# Antibody variants against ribonuclease VapC

The target was ribonuclease VapC from an unclassified Microbacterium, possibly one domain of the protein.

Target sequence: MILVDSSMWIDYFRAAPSPRRSRMEALIIGGGEVVLTEPVVMELLSGVRGSKELALVESVAERVPVVAIDPSQDFRAAAELARASRSNGHPIRSMVDCLIAAVAIRNGIPLLHDDRDYGYLAEVSPLRFA

Starting antibody Fv, numbered sequentially along each chain: VH: EVQLQQSGPELVKPGASVKMSCKASGYTDTLGWIHWVKQKPGQGLEWIGYIDPDDGDTKYNEKFKGKATLTSDKSSSTAYMELSSLTSEDSAVYYCARGPVPRYWGQGTLVTVSA VL: DIVMTQSPATLSVTPGDRVSLSCRASQSISNKLHWYRQKSHESPRLLIKYASVPLSGIPSRFSGSGSGSDFTLSINSVEPEDVGVYYCQNNYNDIYTFGSGTKLEIK

Predicted structure:
Amino acid sequence: MILVDSSMWIDYFRAAPSPRRSRMEALIIGGGEVVLTEPVVMELLSGVRGSKELALVESVAERVPVVAIDPSQDFRAAAELARASRSNGHPIRSMVDCLIAAVAIRNGIPLLHDDRDYGYLAEVSPLRFA
Amino acid sequence: EVQLQQSGPELVKPGASVKMSCKASGYTDTLGWIHWVKQKPGQGLEWIGYIDPDDGDTKYNEKFKGKATLTSDKSSSTAYMELSSLTSEDSAVYYCARGPVPRYWGQGTLVTVSA
Amino acid sequence: DIVMTQSPATLSVTPGDRVSLSCRASQSISNKLHWYRQKSHESPRLLIKYASVPLSGIPSRFSGSGSGSDFTLSINSVEPEDVGVYYCQNNYNDIYTFGSGTKLEIK
């Protein structure tokens, strides 16, 4: 299973042809390999451009399995990740990134991303990448 | 990539003090936690403590309280360690290292305490 | 204080051997265990973080395992460049402790 962050999904939907889009298509066609989490769904829905893209995002959210936030663990873990990365000299700009990373770590699943902040989070955590 | 450059070797007399530096360069948003680690010749690694340059907070190995004093200067991206009341037991290489899981280490500062 | 016990103290091997280095904590430290190698006259190099996660650029022959209080660093086919002293290090509760080290030598 692979948790795919918002930037990778956005590239997929807005589709200039690219190696990253082709990789996403292969993963989605492979079935059951990719998952969402609520923070990713939130970012996707908040960023849509018009009704056609909204329909695409809603379709993906309906078909792709969602790994749920655990409210008793993930928010505290996200805060800890942010503090650890700051202690490592790299304050994280988005708490949503920390929350996505926390879900991936708790479930032991690799993250597919295109954001250097996840690299910094991985320096201070067991986070793995696809 | 971050590099940590430590100050040069020190030859000092018993009873004196020495202050050494650890300067960060390369890409980093902030300095981050700086650890200090002692290694006597032919021996293992011994953690001294760390400093958080953001607020000056320190944490020490109990063994080194009163021996080592950690300070930092945020504006120059430099951390310092002062060793006081030196004895031959303080002769060692002293490393600085960065982060809560230290990946980046300085080259070490050799301190030799000799009469 | 958490005591980190490494064994063996010295390990003499032939290139190609599979080796295992042991590290035991005096109490549970979850996965807060990291492995370093120090070559002669060099600073320590972080190899494995959080018991089992190799750093980028570390050869695939290195792997880590364990949780709680018992941890193992494995090298599945030792090469001459692997000579050095290996330290385990914990950072449980932001207290930092190193093991006494295992010296790896080539026969």

All structures and outcomes described here were computed, and no statement about binding has been tested by experiment.

## Round 1: heavy-chain T30K/R98Y

Heavy-chain T30, in CDR-H1, shared a backbone-to-backbone hydrogen bond with target G89, while heavy-chain R98, in CDR-H3, hydrogen-bonded to the backbone of target N88. With T30K/R98Y the modelled interaction became stronger, and this variant became the current lead.

K30 kept the bond to G89, added one to the target's R86 backbone, and lay against R86, G89 and P91. Y98 gave up the arginine's bond and only grazed N88 and G89. Lysine's long, flexible side chain suits a reach from the target loop to the adjoining helix, but this round could not assign the gain to either mutation.

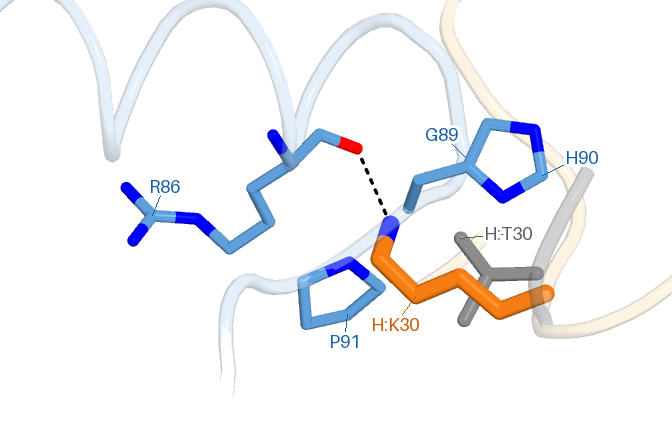
Heavy-chain T30K near target R86, G89, H90 and P91, with the old side chain in gray, the new one in orange and target residues in blue. The close-ups each come from a single predicted structure, whose polar contacts are dashed; the description keeps to bonds found in a majority of the models.

## Round 2: heavy-chain G99R and light-chain K32N

Heavy-chain G99, in CDR-H3, made glancing contact with target S87 and N88, and light-chain K32, in CDR-L1, formed a salt bridge with target E80. Together, G99R and K32N were far inferior by the score and were discarded.

The variant could not be placed reliably on the target. Arginine may have been too large for the space around the glycine, and neutral asparagine could not have sustained the salt bridge. Either could have been responsible.

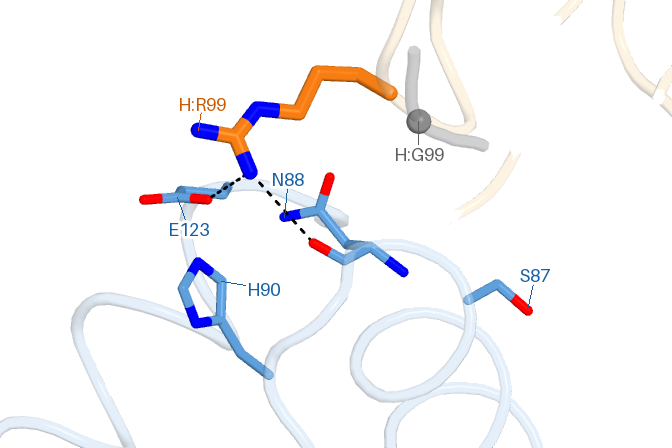
Heavy-chain G99R with target S87, N88, H90 and E123.

## Round 3: heavy-chain P100W

Heavy-chain P100, in CDR-H3, rested against S87 and N88 of the target helix. Replacing it with tryptophan strengthened the modelled interaction, and P100W was carried forward.

W100 spread across target R83, A84, S87, N88 and V124 and hydrogen-bonded to N88 through its backbone. Elsewhere, light-chain D94 gained a salt bridge with target R83. Proline lacks the amide hydrogen that other residues can donate, so the benefit may have come from the new backbone bond as well as from broader coverage.

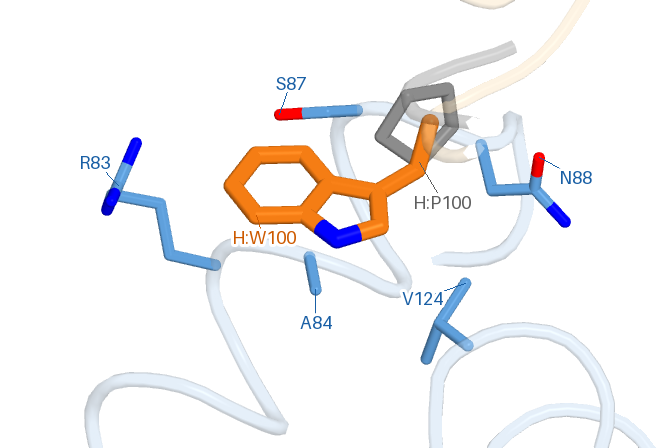
Heavy-chain P100W with target R83, A84, S87, N88 and V124.

## Round 4: heavy-chain W100I

W100I exchanged the heavy-chain indole that spanned target R83, A84, S87, N88 and V124 for a smaller, branched side chain. The variant was inferior by the score, so tryptophan stayed.

I100 preserved the backbone bond to N88 and contact with S87, N88 and V124, but no longer reached R83 or A84. The bridge from light-chain D94 to target R83 also disappeared. These losses may explain the decline in this background, although they did not establish that a large residue was required.

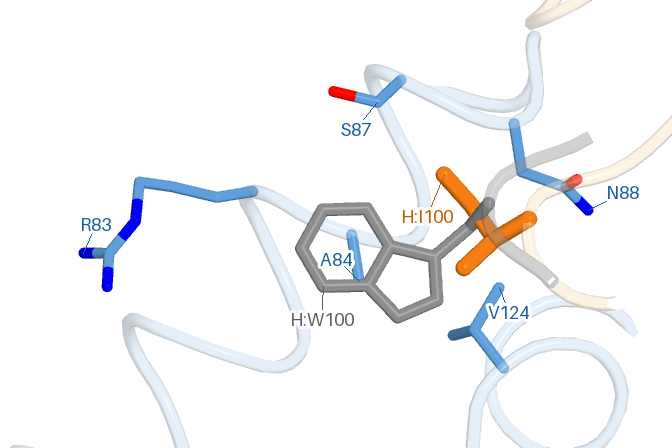
Heavy-chain W100I with target R83, A84, S87, N88 and V124.

## Round 5: heavy-chain K30T

K30T restored the original heavy-chain threonine in place of the lysine that bonded to target R86 and G89 and touched P91. The score was essentially unchanged, and the current lead kept K30.

T30 retained the backbone pairing with G89 and made a further hydrogen bond to that residue's backbone, while heavy-chain D52 formed a salt bridge with target R86. These contacts may have compensated for those of the lysine. The result also suggested that R98Y had contributed more to round 1, though the comparison now included W100.

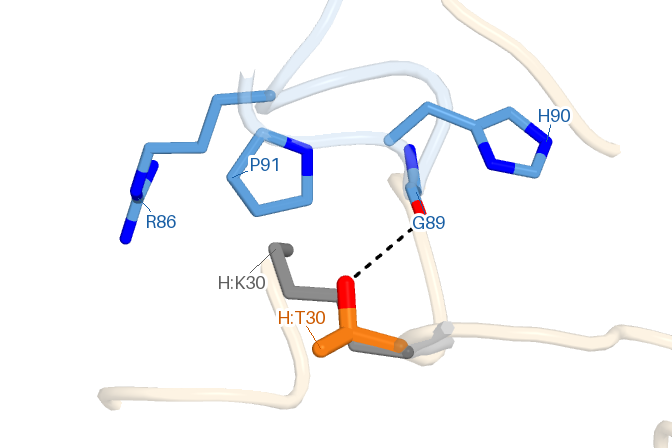
Heavy-chain K30T with target R86, G89, H90 and P91.

## Round 6: heavy-chain G32N/G99N

This round placed asparagine at heavy-chain G32, a CDR-H1 residue lying lightly against target S87, N88 and G89, and at heavy-chain G99, which brushed N88. The modelled interaction became much weaker, and neither mutation was kept.

No dependable binding arrangement emerged. Glycine lets a loop approach a surface closely, so added side chains may have crowded the target around N88 or reshaped the antibody loops. The two positions were not tested separately.

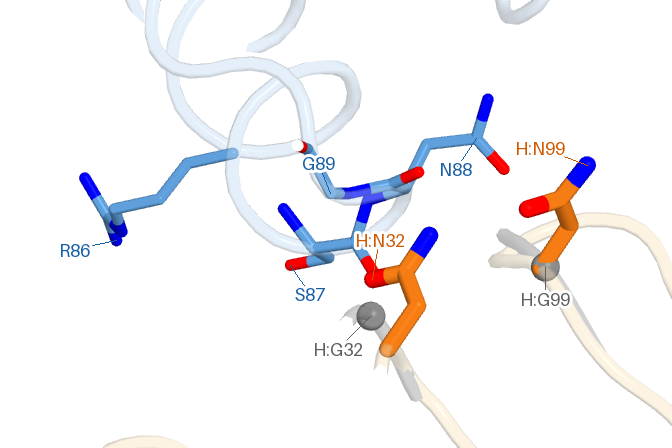
Heavy-chain G32N/G99N, superimposed on the current lead's pose, with target R86, S87, N88 and G89.

## Round 7: light-chain Y50W

Light-chain Y50, in CDR-L2, lay along target V124, S125 and P126 and hydrogen-bonded to the V124 backbone. Tryptophan at this position gave a weaker modelled interaction, leaving the current lead in place.

W50 covered the same residues without the hydrogen bond, and the bridge between light-chain D94 and target R83 was lost too. Tyrosine probably suited this helix end because it combined a flat ring with a hydroxyl able to reach exposed backbone.

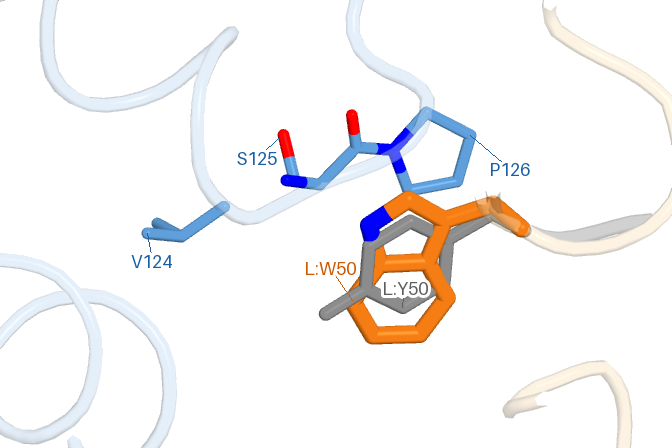
Light-chain Y50W with target V124, S125 and P126.

## Round 8: heavy-chain G32Y and light-chain Y50L

Heavy-chain G32Y put an aromatic ring where glycine had skimmed target S87, N88 and G89. Light-chain Y50L removed the tyrosine that bonded to target V124 and covered V124 to P126. By the score, the pair was far inferior, and it was set aside.

The position of the antibody on the target became uncertain. A tyrosine could plausibly have crowded the site at position 32, while leucine offered no side-chain hydrogen bond at position 50, but their effects could not be separated.

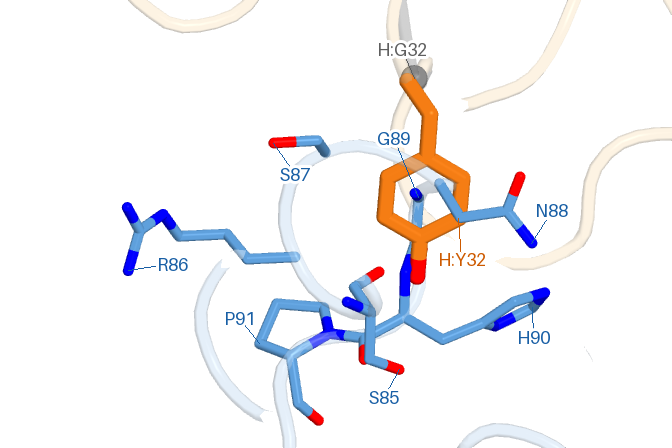
Heavy-chain G32Y, superimposed on the current lead's pose, with target residues S85 through P91.

## Round 9: heavy-chain K30T/R103K

Heavy-chain K30, in contact with target R86, G89 and P91, was again changed to threonine, now alongside heavy-chain R103K, at a CDR-H3 position with no persistent target contact. The modelled interaction held about level, and the current lead was retained.

T30 bonded to G89 as in round 5, and K103 remained unengaged. Since K30T alone had been neutral, R103K appeared neutral too, as might be expected of a charge-preserving change outside the contact surface.

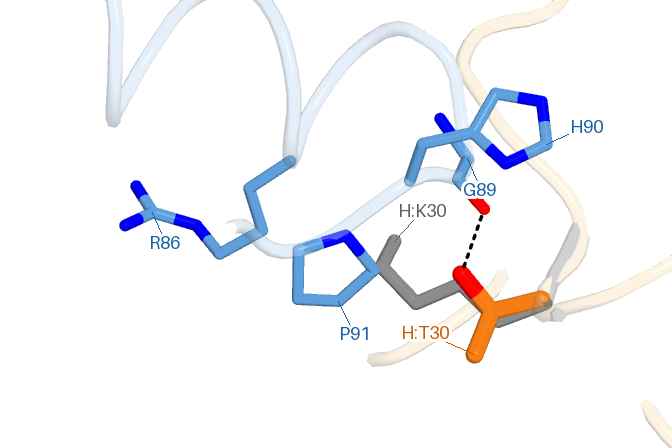
Heavy-chain K30T with target R86, G89, H90 and P91.

## Round 10: heavy-chain D29K and light-chain Y50H

Heavy-chain D29, in CDR-H1, sat against target H90 and hydrogen-bonded to it, and light-chain Y50 held the target's V124 to P126 segment. Introducing D29K and Y50H weakened the modelled interaction sharply, so both were dropped.

The prediction settled on no trustworthy complex. Lysine reversed the charge beside H90 and removed a hydrogen-bond acceptor, while the shorter histidine may have failed to reach the V124 backbone. Both changes could have mattered.

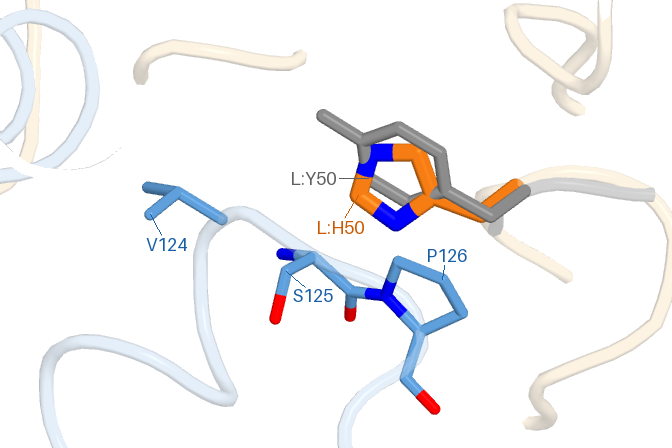
Light-chain Y50H, superimposed on the current lead's pose, with target V124, S125 and P126.

## Round 11: heavy-chain G32P/Y98F

Heavy-chain G32 and Y98 both lightly touched target N88 and G89, with G32 also near S87. Their replacement in G32P/Y98F proved inferior by the score and was not adopted.

P32 pressed against N88, F98 had no lasting target contact, and heavy-chain Y27 gained a hydrogen bond to the N88 backbone. However, heavy-chain K30 lost its backbone pairing with target G89. The rigid proline may have shifted CDR-H1, although an effect of removing the Y98 hydroxyl could not be excluded.

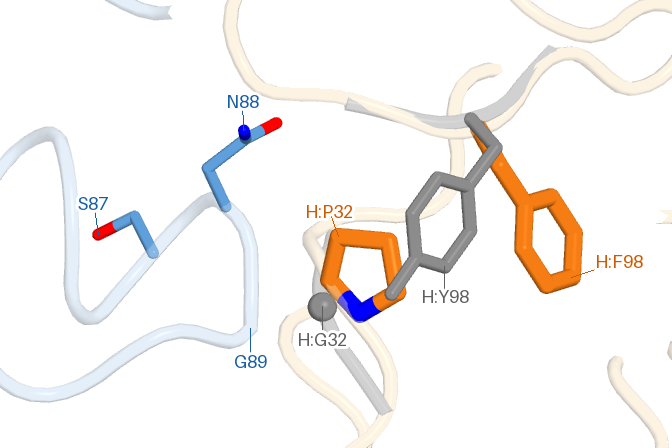
Heavy-chain G32P/Y98F with target S87, N88 and G89.

## Round 12: heavy-chain W33Y/W100P

Heavy-chain W33, in CDR-H1, leaned on target S87 and shared a backbone hydrogen bond with it, while heavy-chain W100 covered the neighbouring patch and bonded to N88. W33Y/W100P made the modelled interaction weaker, and both tryptophans remained in the current lead.

Y33 reproduced the contacts of W33. P100 touched target A84, N88 and V124 but lacked the backbone bond. Target R86 also lost contact with heavy-chain K30, and R83 its bridge to light-chain D94. Round 3 made proline the likelier cause, without clearing W33Y.

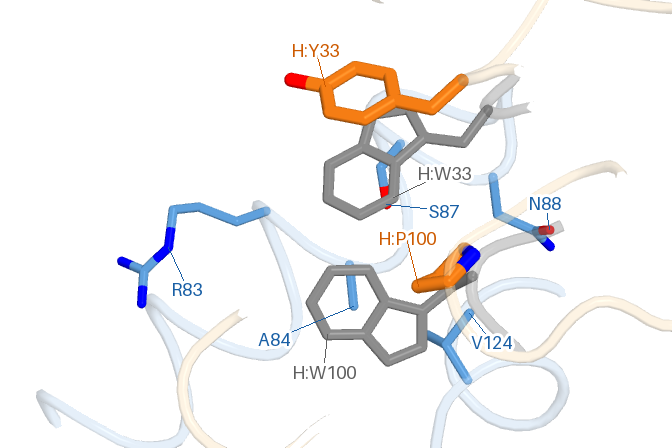
Heavy-chain W33Y/W100P with target R83, A84, S87, N88 and V124.

## Round 13: heavy-chain D29Y

Here the heavy-chain aspartate that hydrogen-bonded to target H90 was changed on its own, to tyrosine. A much weaker modelled interaction resulted, and D29 was kept.

No convincing placement was found for the variant. Together with round 10, this suggested that a short acceptor suited the site beside H90 better than a long or bulky side chain.

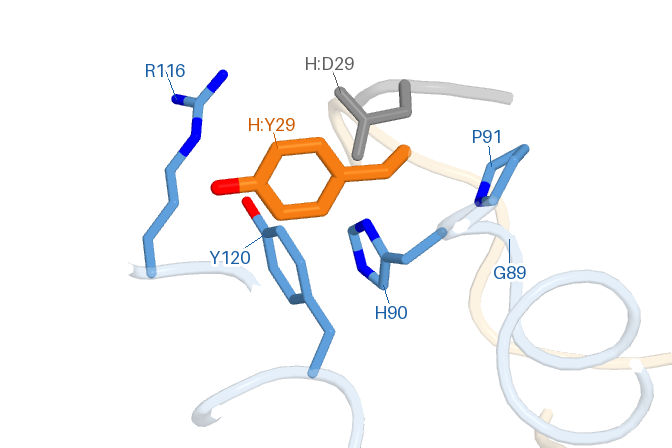
Heavy-chain D29Y, superimposed on the current lead's pose, with target G89, H90, P91, R116 and Y120.

## Round 14: heavy-chain L31Q

Heavy-chain L31, in CDR-H1, had only marginal contact with target G89. The polar replacement L31Q was far inferior by the score and went no further.

The complex could no longer be modelled with confidence, which so small a contact did not explain. Leucine may instead have supported the shape of CDR-H1 through hydrophobic packing within the antibody.

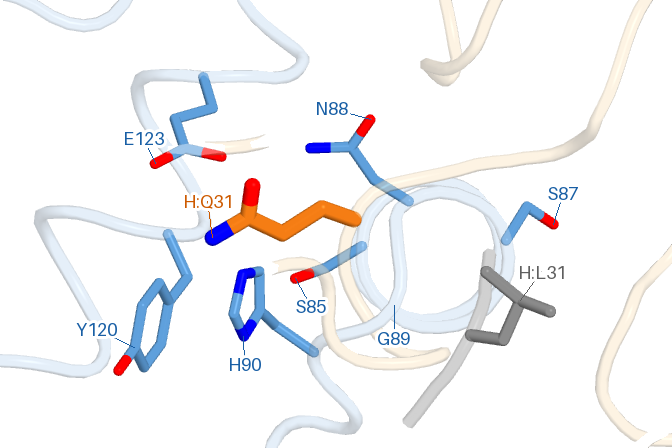
Heavy-chain L31Q, superimposed on the current lead's pose, with target S85, S87, N88, G89, H90, Y120 and E123.

## Round 15: heavy-chain W100V and light-chain N31E

Heavy-chain W100, extending over target R83, A84, S87, N88 and V124, became valine. Light-chain N31, a CDR-L1 residue just brushing target P126, became glutamate. The combination was superior by the score and took over as the current lead.

V100 kept the backbone bond to N88 and contact with S87, N88 and V124, and E31 settled against P126. The bridge from light-chain D94 to target R83 was lost and was evidently dispensable. Because I100 had made similar contacts yet fared worse, the gain might have reflected the longer reach of E31 or a subtly better fit of valine. Neither mutation was tested alone.

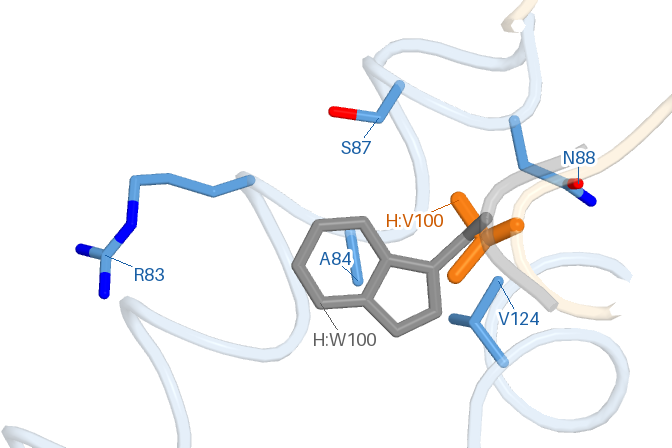
Heavy-chain W100V with target R83, A84, S87, N88 and V124.

## Round 16: heavy-chain T28I

Heavy-chain T28, in CDR-H1, made light contact with target G89, H90 and Y120. With isoleucine in its place, the modelled interaction became far weaker, and threonine was retained.

I28 rested against H90, while heavy-chain Y27 and Y98 gained hydrogen bonds to target R116 and the N88 backbone, respectively. These contacts did not account for the decline. The larger, nonpolar side chain may have disturbed the seating of CDR-H1.

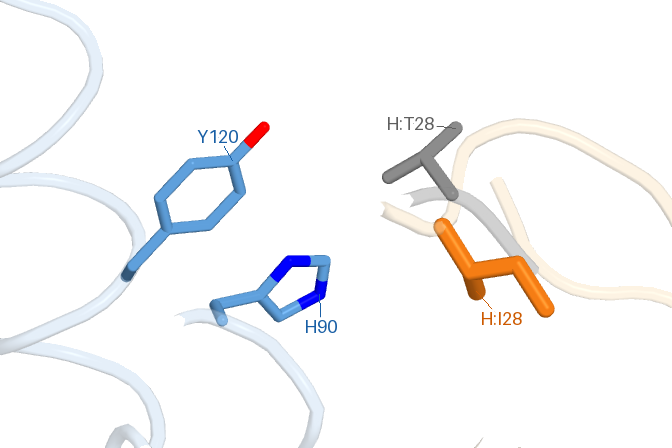
Heavy-chain T28I with target H90 and Y120.

## Round 17: heavy-chain V100I/V101N

In CDR-H3, heavy-chain V100 contacted target S87, N88 and V124, and heavy-chain V101 grazed target E123. V100I/V101N was inferior by the score and was not carried forward.

I100 kept the backbone bond to N88 but touched A84 in place of S87, while N101 remained only loosely in contact with E123. Isoleucine may have fitted poorly, consistent with round 4, though V101N could also have contributed.

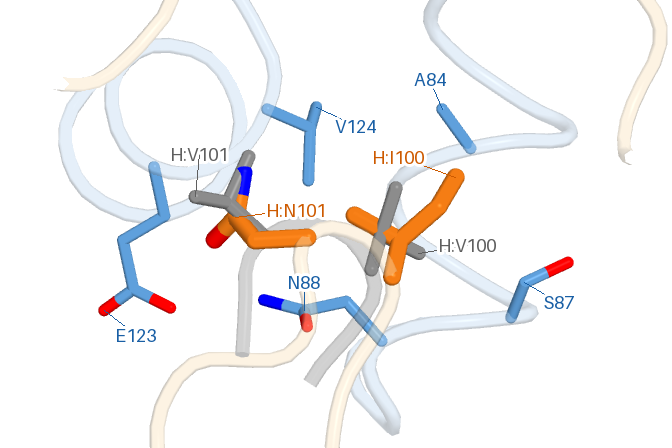
Heavy-chain V100I/V101N with target A84, S87, N88, E123 and V124.

## The final design

The best design came from round 15 and differed from the start by heavy-chain T30K/R98Y/P100V and light-chain N31E. It was far superior to the starting antibody by the score, and its interface was predicted with moderate confidence.

Final sequence: VH: EVQLQQSGPELVKPGASVKMSCKASGYTDKLGWIHWVKQKPGQGLEWIGYIDPDDGDTKYNEKFKGKATLTSDKSSSTAYMELSSLTSEDSAVYYCAYGVVPRYWGQGTLVTVSA VL: DIVMTQSPATLSVTPGDRVSLSCRASQSISEKLHWYRQKSHESPRLLIKYASVPLSGIPSRFSGSGSGSDFTLSINSVEPEDVGVYYCQNNYNDIYTFGSGTKLEIK

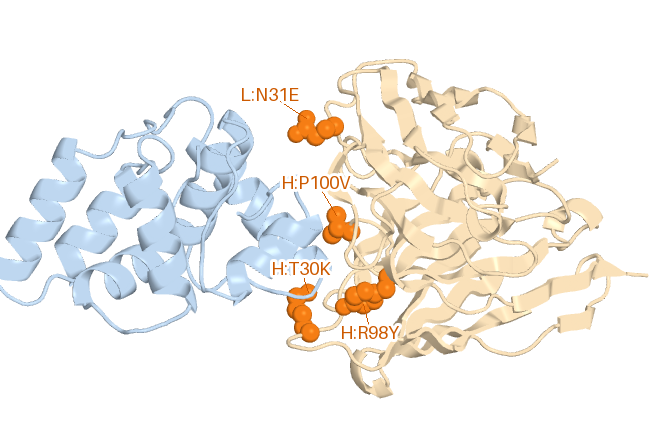
The whole final complex, with the target in pale blue, the antibody in pale orange and side chains that differ from the start as orange spheres.

## What the predictions favored

The modelled interface rested on two target segments, R86 to P91 and A122 to R128, and relied heavily on hydrogen bonds to their backbone. On the first, the predictions favored a short acceptor, heavy-chain D29, beside H90, and backbone bonds from heavy-chain positions 30 and 33 to G89 and S87. Lysine and threonine served about equally at 30, and the aromatic W33 lay against S87. Heavy-chain position 100 did best with a hydrophobic residue able to bond to N88 through its backbone, either tryptophan or, together with light-chain E31, valine. Tyrosine at heavy-chain 98 accompanied every gain despite little direct contact.

On the second segment, the predictions favored light-chain Y50, which both covered V124 to P126 and bonded to the V124 backbone. Light-chain K49 bonded to the A122 backbone, V53 lay against P126 and R128, and E31 met P126, although K49 and V53 were never varied.

The predictions disfavored tyrosine at heavy-chain 29, proline or isoleucine at heavy-chain 100, and tryptophan at light-chain 50. They also argued for keeping heavy-chain T28 and L31, whose importance exceeded their visible contacts. Every variant that replaced heavy-chain G32 or G99 fared worse, always with a second mutation present, so the safer reading was to retain both glycines where the antibody loops passed close to the target.